The target, a helix-turn-helix domain-containing protein: MFRNIRTKVATIPANNLRYYRIMKLMTQRELAKASGVSQVTISFTETMQSEPMGLTKQKLARALKVAPEKIFPPRGRGK

The starting design, a 78-residue minibinder: DDDDDDDLEDKVIKLIKALRSKKTTLKQFKKQLKKVKKKNPPFGDIIYDAFLDFLKKNGSKATAEEFQKFFLEVWFKN

Computed backbone of the complex, before any changes:
Amino acid sequence: MFRNIRTKVATIPANNLRYYRIMKLMTQRELAKASGVSQVTISFTETMQSEPMGLTKQKLARALKVAPEKIFPPRGRGK
Amino acid sequence: DDDDDDDLEDKVIKLIKALRSKKTTLKQFKKQLKKVKKKNPPFGDIIYDAFLDFLKKNGSKATAEEFQKFFLEVWFKN
């Protein structure tokens, strides 16, 4: 089944981590190795089960070579 | 390798990556994607049909980067 990872509004804000990871052709395992962030944390972040800490956001952004605000947009900016 | 239990997403990413790095040809990519299709109904069918549609529209000039963009639209719409 395609997972519909479009935003479900809950307590955890939507993010674009899965989009940029797939855009860069990285598996979750590859991103974990490149970023030093666990695969479980990556999975929970992409499915909005947890919100990562700022250091974690920076590690993911650095590994993906994408600005962190593109992956984790500020709340209320939408665009 | 022995990763037949890999997520459908992981298998497709690995195949696209091989195509972009020219470690496989479009013919071989199609063959391998068909195998992924058979092991993952019905979602493998959606991905395989998207690839075939992409080939119809772009022909032999299709690039892996163009397919990747098309694939992202299919993946995130469904």
């Amino acid at each position: 089944m395609f997972r519909n990872i479009r935003t479900k509004v809950a307590t955890i804000p939507a993010n674009n981590l899965r989009y940029y990871r797939i855009m860069k052709l990285m598996t979750q395992r590859e991103l974990a190795k490149a970023s030093g962030v666990s695969q479980v944390t990556i999975s929970f972040t992409e499915t909005m089960q947890s919100e990562p800490m700022g250091l974690t956001k920076q590690k993911l952004a650095r590994a993906l070579k994408v600005a962190p605000e593109k992956i984790f947009p500020p709340r209320g900016r939408g665009k | 390798d022995d990763d037949d239990d890999d997520d459908l997403e992981d298998k497709v990413i690995k195949l696209i990556k091989a195509l972009r790095s020219k470690k496989t040809t479009l013919k071989q990519f199609k063959k391998q994607l068909k195998k992924v299709k058979k092991k993952n109904p019905p979602f493998g069918d959606i991905i395989y049909d998207a690839f075939l549609d992409f080939l119809k529209k772009n022909g032999s000039k299709a690039t892996a980067e163009e397919f990747q963009k098309f694939f992202l639209e299919v993946w995130f719409k469904n």

The site runs from Arg18 to Glu30 of the target. One helix presents Arg18 and Arg21 beside the largely nonpolar Tyr19, Ile22 and Met23, a loop carries Leu25, Met26 and Thr27, and the next helix supplies Arg29 and Glu30. All structures and binding changes described here are computed by a model, not measured.

On helix 1 of the starting binder, Glu9 forms salt bridges with target Arg18 and Arg21 and lies against Ile22. Binder Asp10 and Lys14 meet target Thr27, binder Ile13 spans the target loop, and binder Ile16 rests on target Leu25. Binder Lys17 lies along that same leucine, hydrogen-bonds to its backbone and pairs with target Glu30. On helix 4, binder Gln68 touches target Leu25 and hydrogen-bonds to the Met23 backbone, while binder Leu72, Trp75 and Phe76 together cover target Arg18, Tyr19, Ile22 and Met23. Every replacement is made in the binder, and each mutant is compared with the working design, the best one up to that point.

The mutant Arg20Asn/Ile46Tyr/Val74Lys is predicted to weaken binding. Binder Arg20 only grazes target Leu25, and Ile46 in helix 3 and Val74 in helix 4 have no lasting contact with the target. The model cannot place the mutant reliably, so the contacts offer no explanation and no single replacement can be blamed. The starting sequence remains the working design.

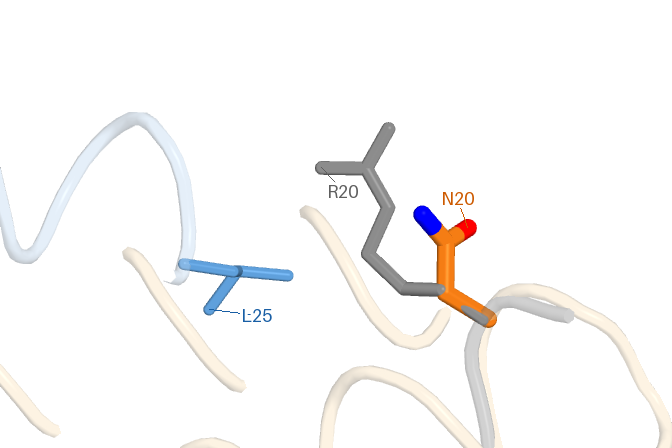
Arg20Asn near target Leu25, with the mutant overlaid on the earlier pose, the old side chain in gray, the new one in orange and the target residue in blue. The close-ups each come from a single predicted structure, whose polar contacts are dashed; the text follows the consensus of the predictions, so the two can differ.

Asp10Glu/Trp75Leu/Phe76Leu is predicted to strengthen binding and becomes the working design. Binder Glu10 keeps the aspartate's contact with target Thr27 and also reaches Arg29 to form a salt bridge, plausibly thanks to its extra methylene. In helix 4, Trp75 lies against target Arg18 and Ile22, whereas Leu75 hydrogen-bonds to Arg18 through its backbone. Binder Leu76 covers target Tyr19 and Ile22 as the phenylalanine does. The new charge pair is an attractive explanation, but the gain belongs to the three replacements together.

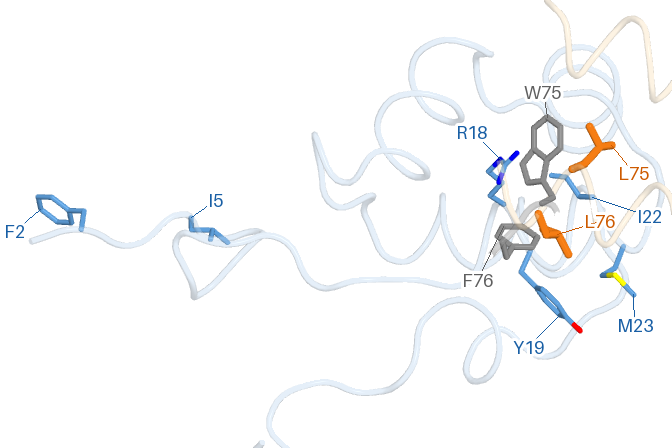
Trp75Leu and Phe76Leu among target residues including Arg18, Tyr19, Ile22 and Met23.

With Glu9Leu/Leu75Tyr/Leu76Asn, computed binding goes down sharply. Leucine at binder position 9 cannot form the salt bridges to target Arg18 and Arg21, tyrosine at 75 adds bulk beside target Arg18, and asparagine at 76 puts a polar amide where leucine covers target Tyr19 and Ile22. Any of these could contribute, and the mutant's placement is too uncertain to show new contacts.

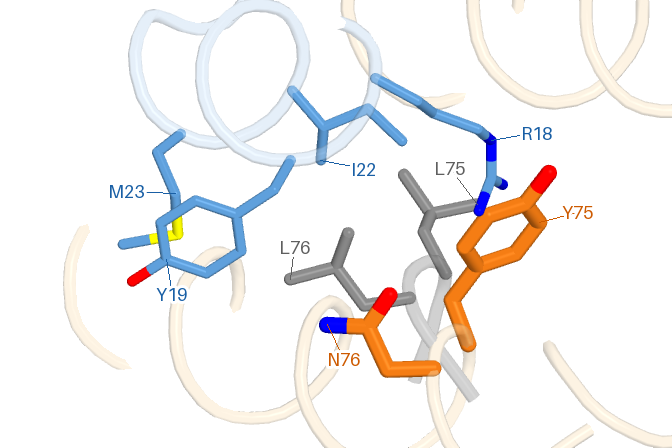
Leu75Tyr and Leu76Asn overlaid on the earlier pose, with target Arg18, Tyr19, Ile22 and Met23.

Glu9Trp/Glu10Ala/Gln68His scores far below the working design. It removes the helix 1 carboxylates that pair with target Arg18, Arg21 and Arg29, and alters the helix 4 residue lying against target Leu25. No dependable complex emerges. Lost charge complementarity is a reasonable inference, although the histidine's share is unknown.

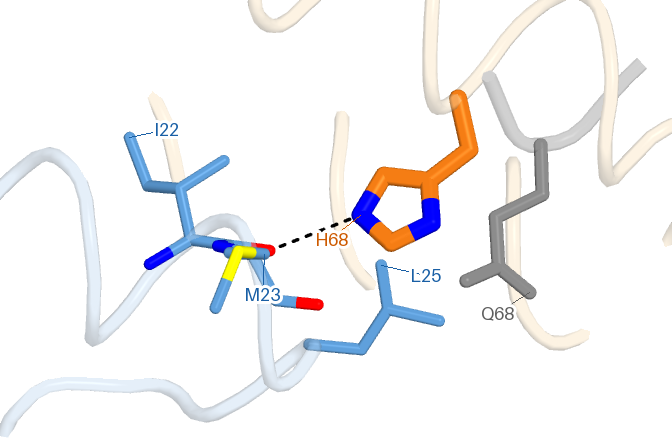
Gln68His beside target Ile22, Met23 and Leu25.

Asp6His leaves computed binding about level, and is not kept. In the binder's acidic N-terminal loop, Asp6 forms a salt bridge with target Arg29. The histidine instead hydrogen-bonds to target Gln28 and Gln39 and leans on Gln28, while binder Asp5 gains a contact with target Phe2. Either the new interactions offset the old, or this loop contributes little in both arrangements.

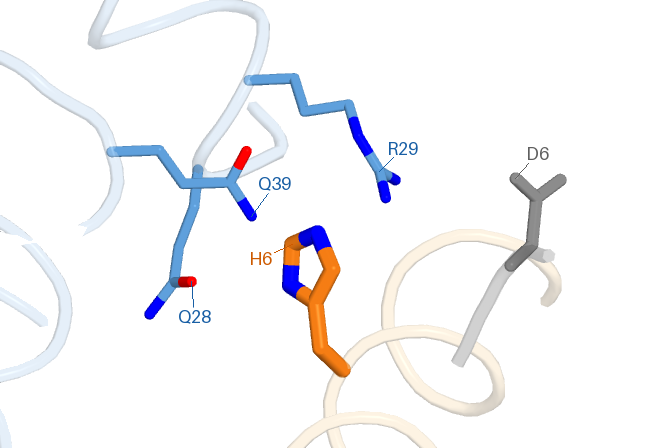
Asp6His with target Gln28, Arg29 and Gln39, the earlier binder overlaid on the new pose.

Arg20His/Asn78Asp is predicted to bind much worse. Binder Arg20 makes only glancing contact with target Leu25, and the binder's C-terminal Asn78 has no persistent partner. The model finds no trustworthy arrangement for the mutant, and these sparse contacts do not account for so large a loss.

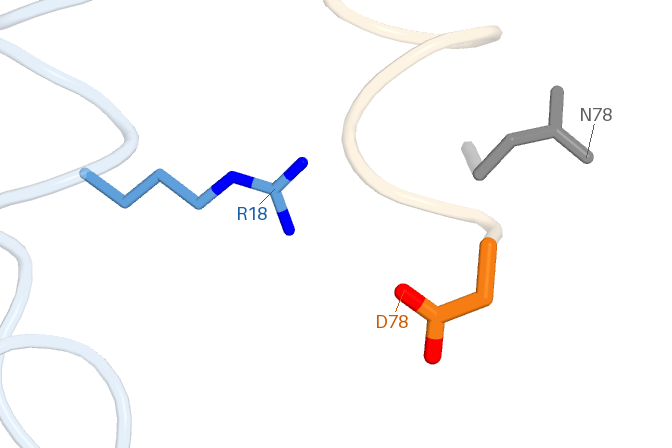
Asn78Asp shown with target Arg18.

Asp5Tyr scores about the same as the working design. Asp5, in the binder's N-terminal loop, has no regular contact with the target, whereas the tyrosine settles against target Arg18 and the binder shifts its position. Aromatic rings often sit well against arginine, but this contact brings no net predicted benefit, and Asp5 stays.

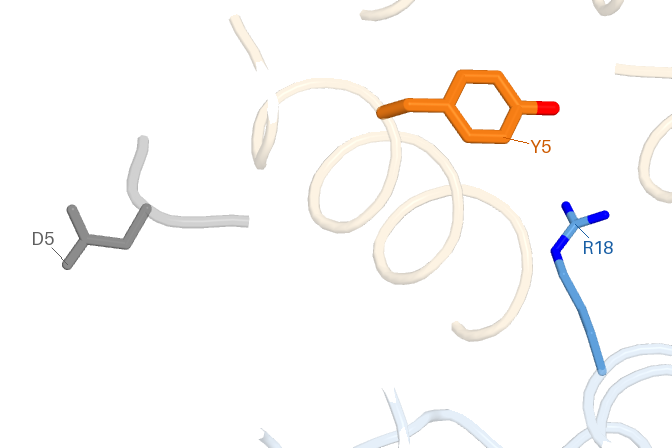
Asp5Tyr with target Arg18, the earlier binder overlaid on the new pose.

Arg20Gln is predicted to leave binding essentially unchanged, and is not carried forward. Like arginine, glutamine at this helix 1 position just brushes target Leu25, so the positive charge appears dispensable. The earlier losses involving Asn20 and His20 may therefore reflect those particular side chains or the replacements that accompany them.

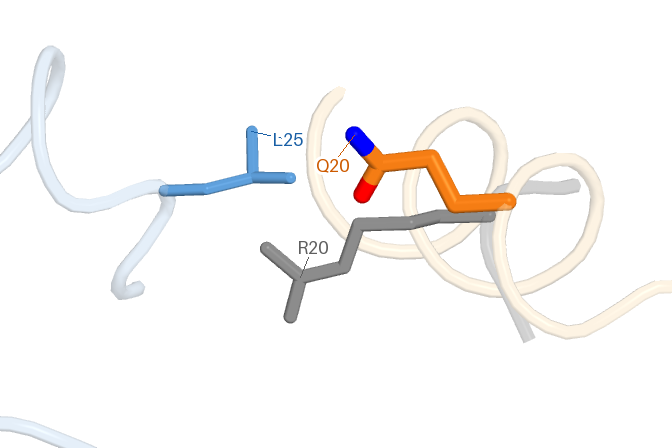
Arg20Gln near target Leu25, the earlier binder overlaid on the new pose.

Glu9Arg is predicted to weaken binding greatly. The binder's glutamate pairs with target Arg18 and Arg21 and touches Ile22, and with arginine in its place the model no longer settles on a bound position. The likely cause is that a positive group now faces positive partners, turning attraction into repulsion. Here a change at position 9 alone is enough for a large computed loss.

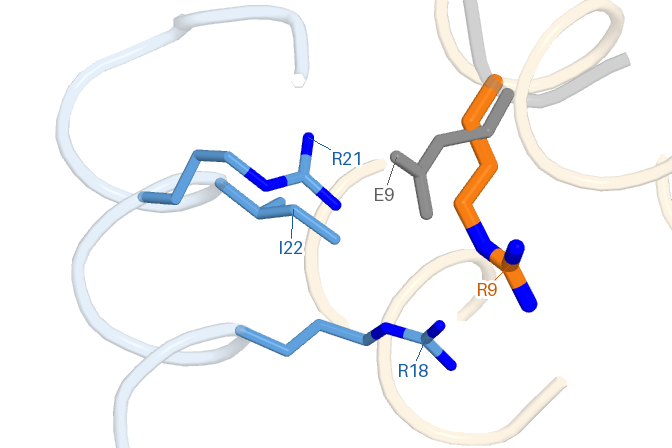
Glu9Arg with target Arg18, Arg21 and Ile22.

With Leu8Ala, computed binding goes up, and the mutant becomes the working design. Neither leucine nor alanine at this helix 1 position makes sustained contact with the target, so the contacts do not explain the gain. Alanine favors helices and might steady the turn that carries binder Glu9, but that is conjecture.

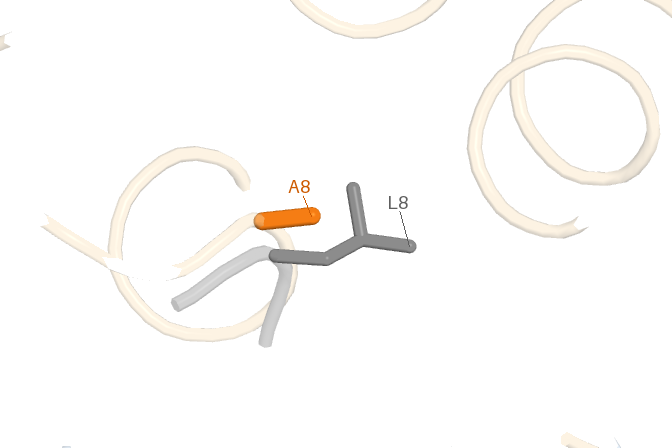
Leu8Ala, with the earlier binder overlaid on the new pose and no target residue near enough to draw.

Glu9Arg/Leu72Tyr is predicted to bind far worse. It again reverses the charge facing target Arg18 and Arg21, and also puts a larger, hydroxyl-bearing ring where binder Leu72 fits against target Ile22, Met23 and Leu25. The resulting complex is too uncertain to read. Since Glu9Arg alone gives a large loss, the result says little about tyrosine at 72.

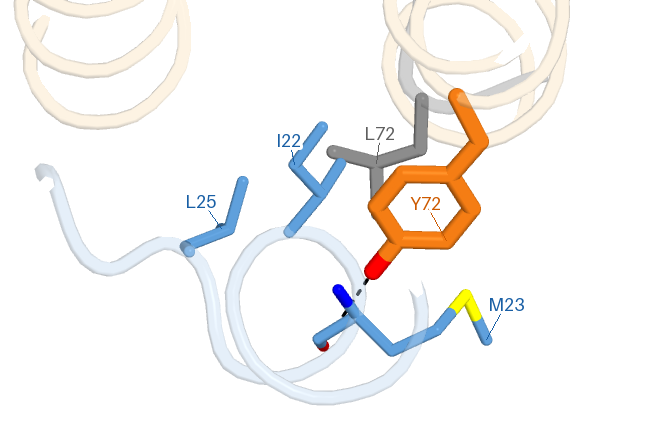
Leu72Tyr with target Ile22, Met23 and Leu25.

Asp6His, now made in the design carrying Ala8, scores roughly level with the working design. The salt bridge from binder Asp6 to target Arg29 disappears, and this time the histidine finds no stable partner. That suggests the loop's salt bridge is worth little, at least while binder Glu10 is available to the same arginine. Asp6 is retained.

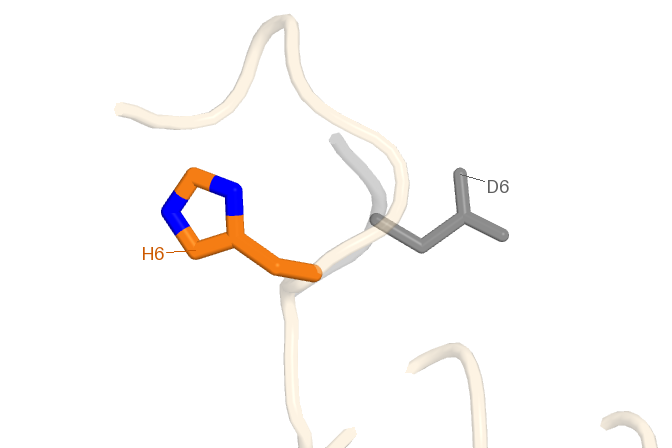
Asp6His, with the earlier binder overlaid on the new pose and no target residue within drawing range.

Phe71Met/Leu72Ile is predicted to strengthen binding greatly and becomes the working design. Both positions lie in binder helix 4, where neither Phe71 nor Met71 consistently touches the target. Ile72 keeps the leucine's contacts with target Met23 and Leu25 but gives up Ile22, and binder Leu76 loses its contact with target Met23. Added contacts therefore cannot explain the gain. The pair may improve how helix 4 sits against the target or the rest of the binder, but neither replacement is tested alone.

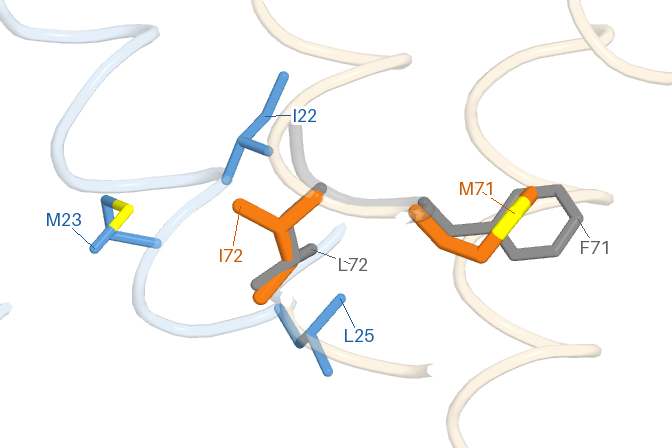
Phe71Met and Leu72Ile with target Ile22, Met23 and Leu25.

For Glu10Val/Arg20Tyr/Gln68Glu, computed binding goes down steeply. Binder Val10 still meets target Thr27 but cannot form the salt bridge to Arg29. Binder Tyr20 loses the arginine's faint contact with target Leu25, and binder Glu68 only skims that leucine, against which glutamine rests. A lost charge pair and a carboxylate beside a nonpolar side chain are both plausible costs, though their effects cannot be separated.

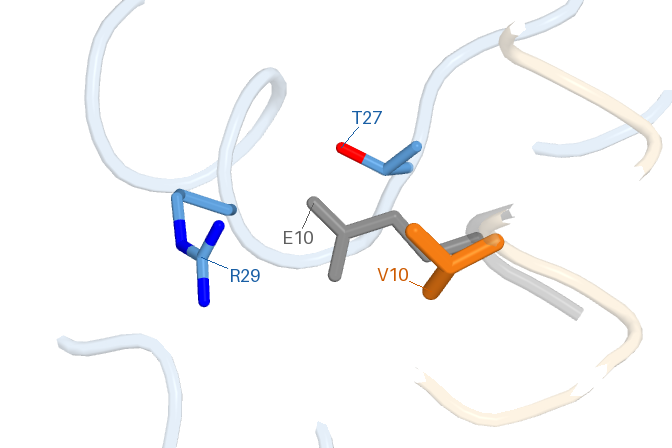
Glu10Val with target Thr27 and Arg29.

Leu52Ala makes no appreciable difference to predicted binding and is not adopted. The position lies in binder helix 3, and neither side chain engages the target, which is consistent with the neutral result.

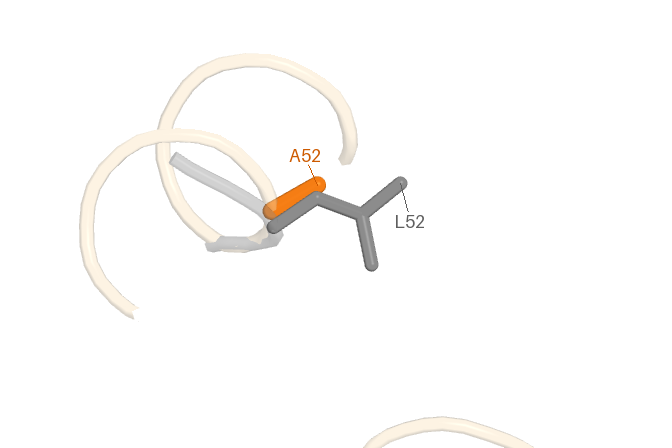
Leu52Ala, with no target residue close enough to be shown.

Glu9Tyr/Phe54Gly scores far below the working design. Tyrosine lacks the charge with which binder Glu9 holds target Arg18 and Arg21. Binder Phe54 has no steady role at the interface, but glycine there could loosen helix 3 and the surrounding fold. The mutant cannot be positioned with confidence, and either replacement or both may be responsible.

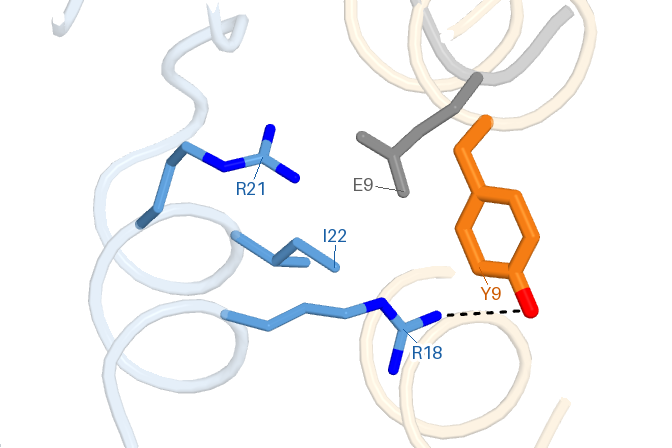
Glu9Tyr with target Arg18, Arg21 and Ile22.

Glu10Lys is predicted to bind much worse. The lysine preserves the contact with target Thr27, but places a positive charge near target Arg29, where glutamate forms a salt bridge. Binder Asp6 loses its own bridge to Arg29 as well. The Thr27 contact persists with aspartate, glutamate, valine and lysine, so charge is probably the more important feature of binder position 10.

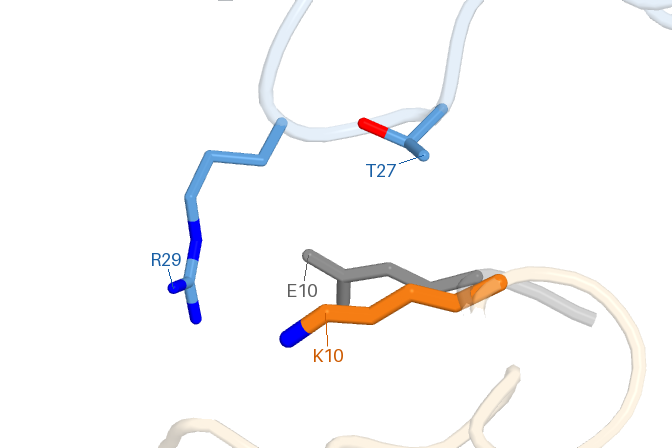
Glu10Lys with target Thr27 and Arg29.

The best design overall carries Leu8Ala/Asp10Glu/Phe71Met/Leu72Ile/Trp75Leu/Phe76Leu. It is predicted to bind far better than the starting design, and its interface is modelled with confidence.

The final sequence: DDDDDDDAEEKVIKLIKALRSKKTTLKQFKKQLKKVKKKNPPFGDIIYDAFLDFLKKNGSKATAEEFQKFMIEVLLKN

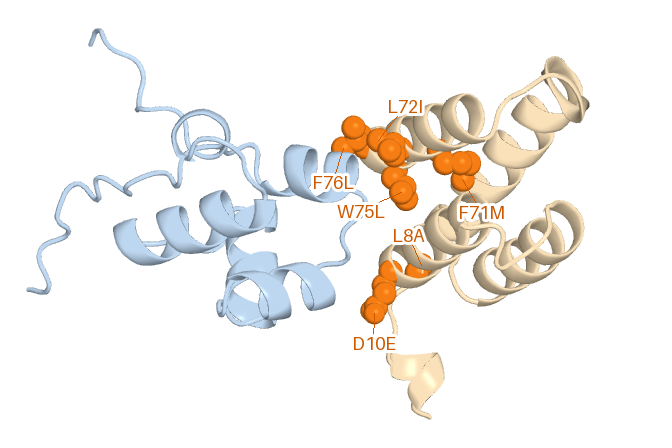
The whole final complex, with the target in pale blue, the binder in pale orange and the side chains that differ from the start as orange spheres.

The predictions favor a binder that meets the target's arginines with acidic side chains and covers the nonpolar stretch between them. On helix 1, this means glutamate at position 9 for target Arg18 and Arg21, and glutamate at 10 for target Arg29. Binder Ile13 and Ile16 cover the target loop around Leu25, and binder Lys17 links that loop's backbone to target Glu30, although none of these three is varied. On helix 4, the favored combination is neutral Gln68 against target Leu25, with aliphatic Ile72, Leu75 and Leu76 over target Tyr19, Ile22, Met23 and Leu25. Large aromatic rings appear unnecessary at binder positions 75 and 76. Binder Ala8, and Met71 in company with Ile72, are also favored despite having no sustained target contact.

The clearest thing to avoid is a positive charge at binder position 9 or 10, and every mutant lacking Glu9 is predicted to bind far worse. Asparagine at 76, tyrosine at 72 or 75, and histidine or glutamate at 68 are suspect only as members of unfavorable combinations. New contacts from the binder's N-terminal loop bring no computed gain, so the predictions put the acidic residues of helix 1 and the nonpolar face of helix 4 first.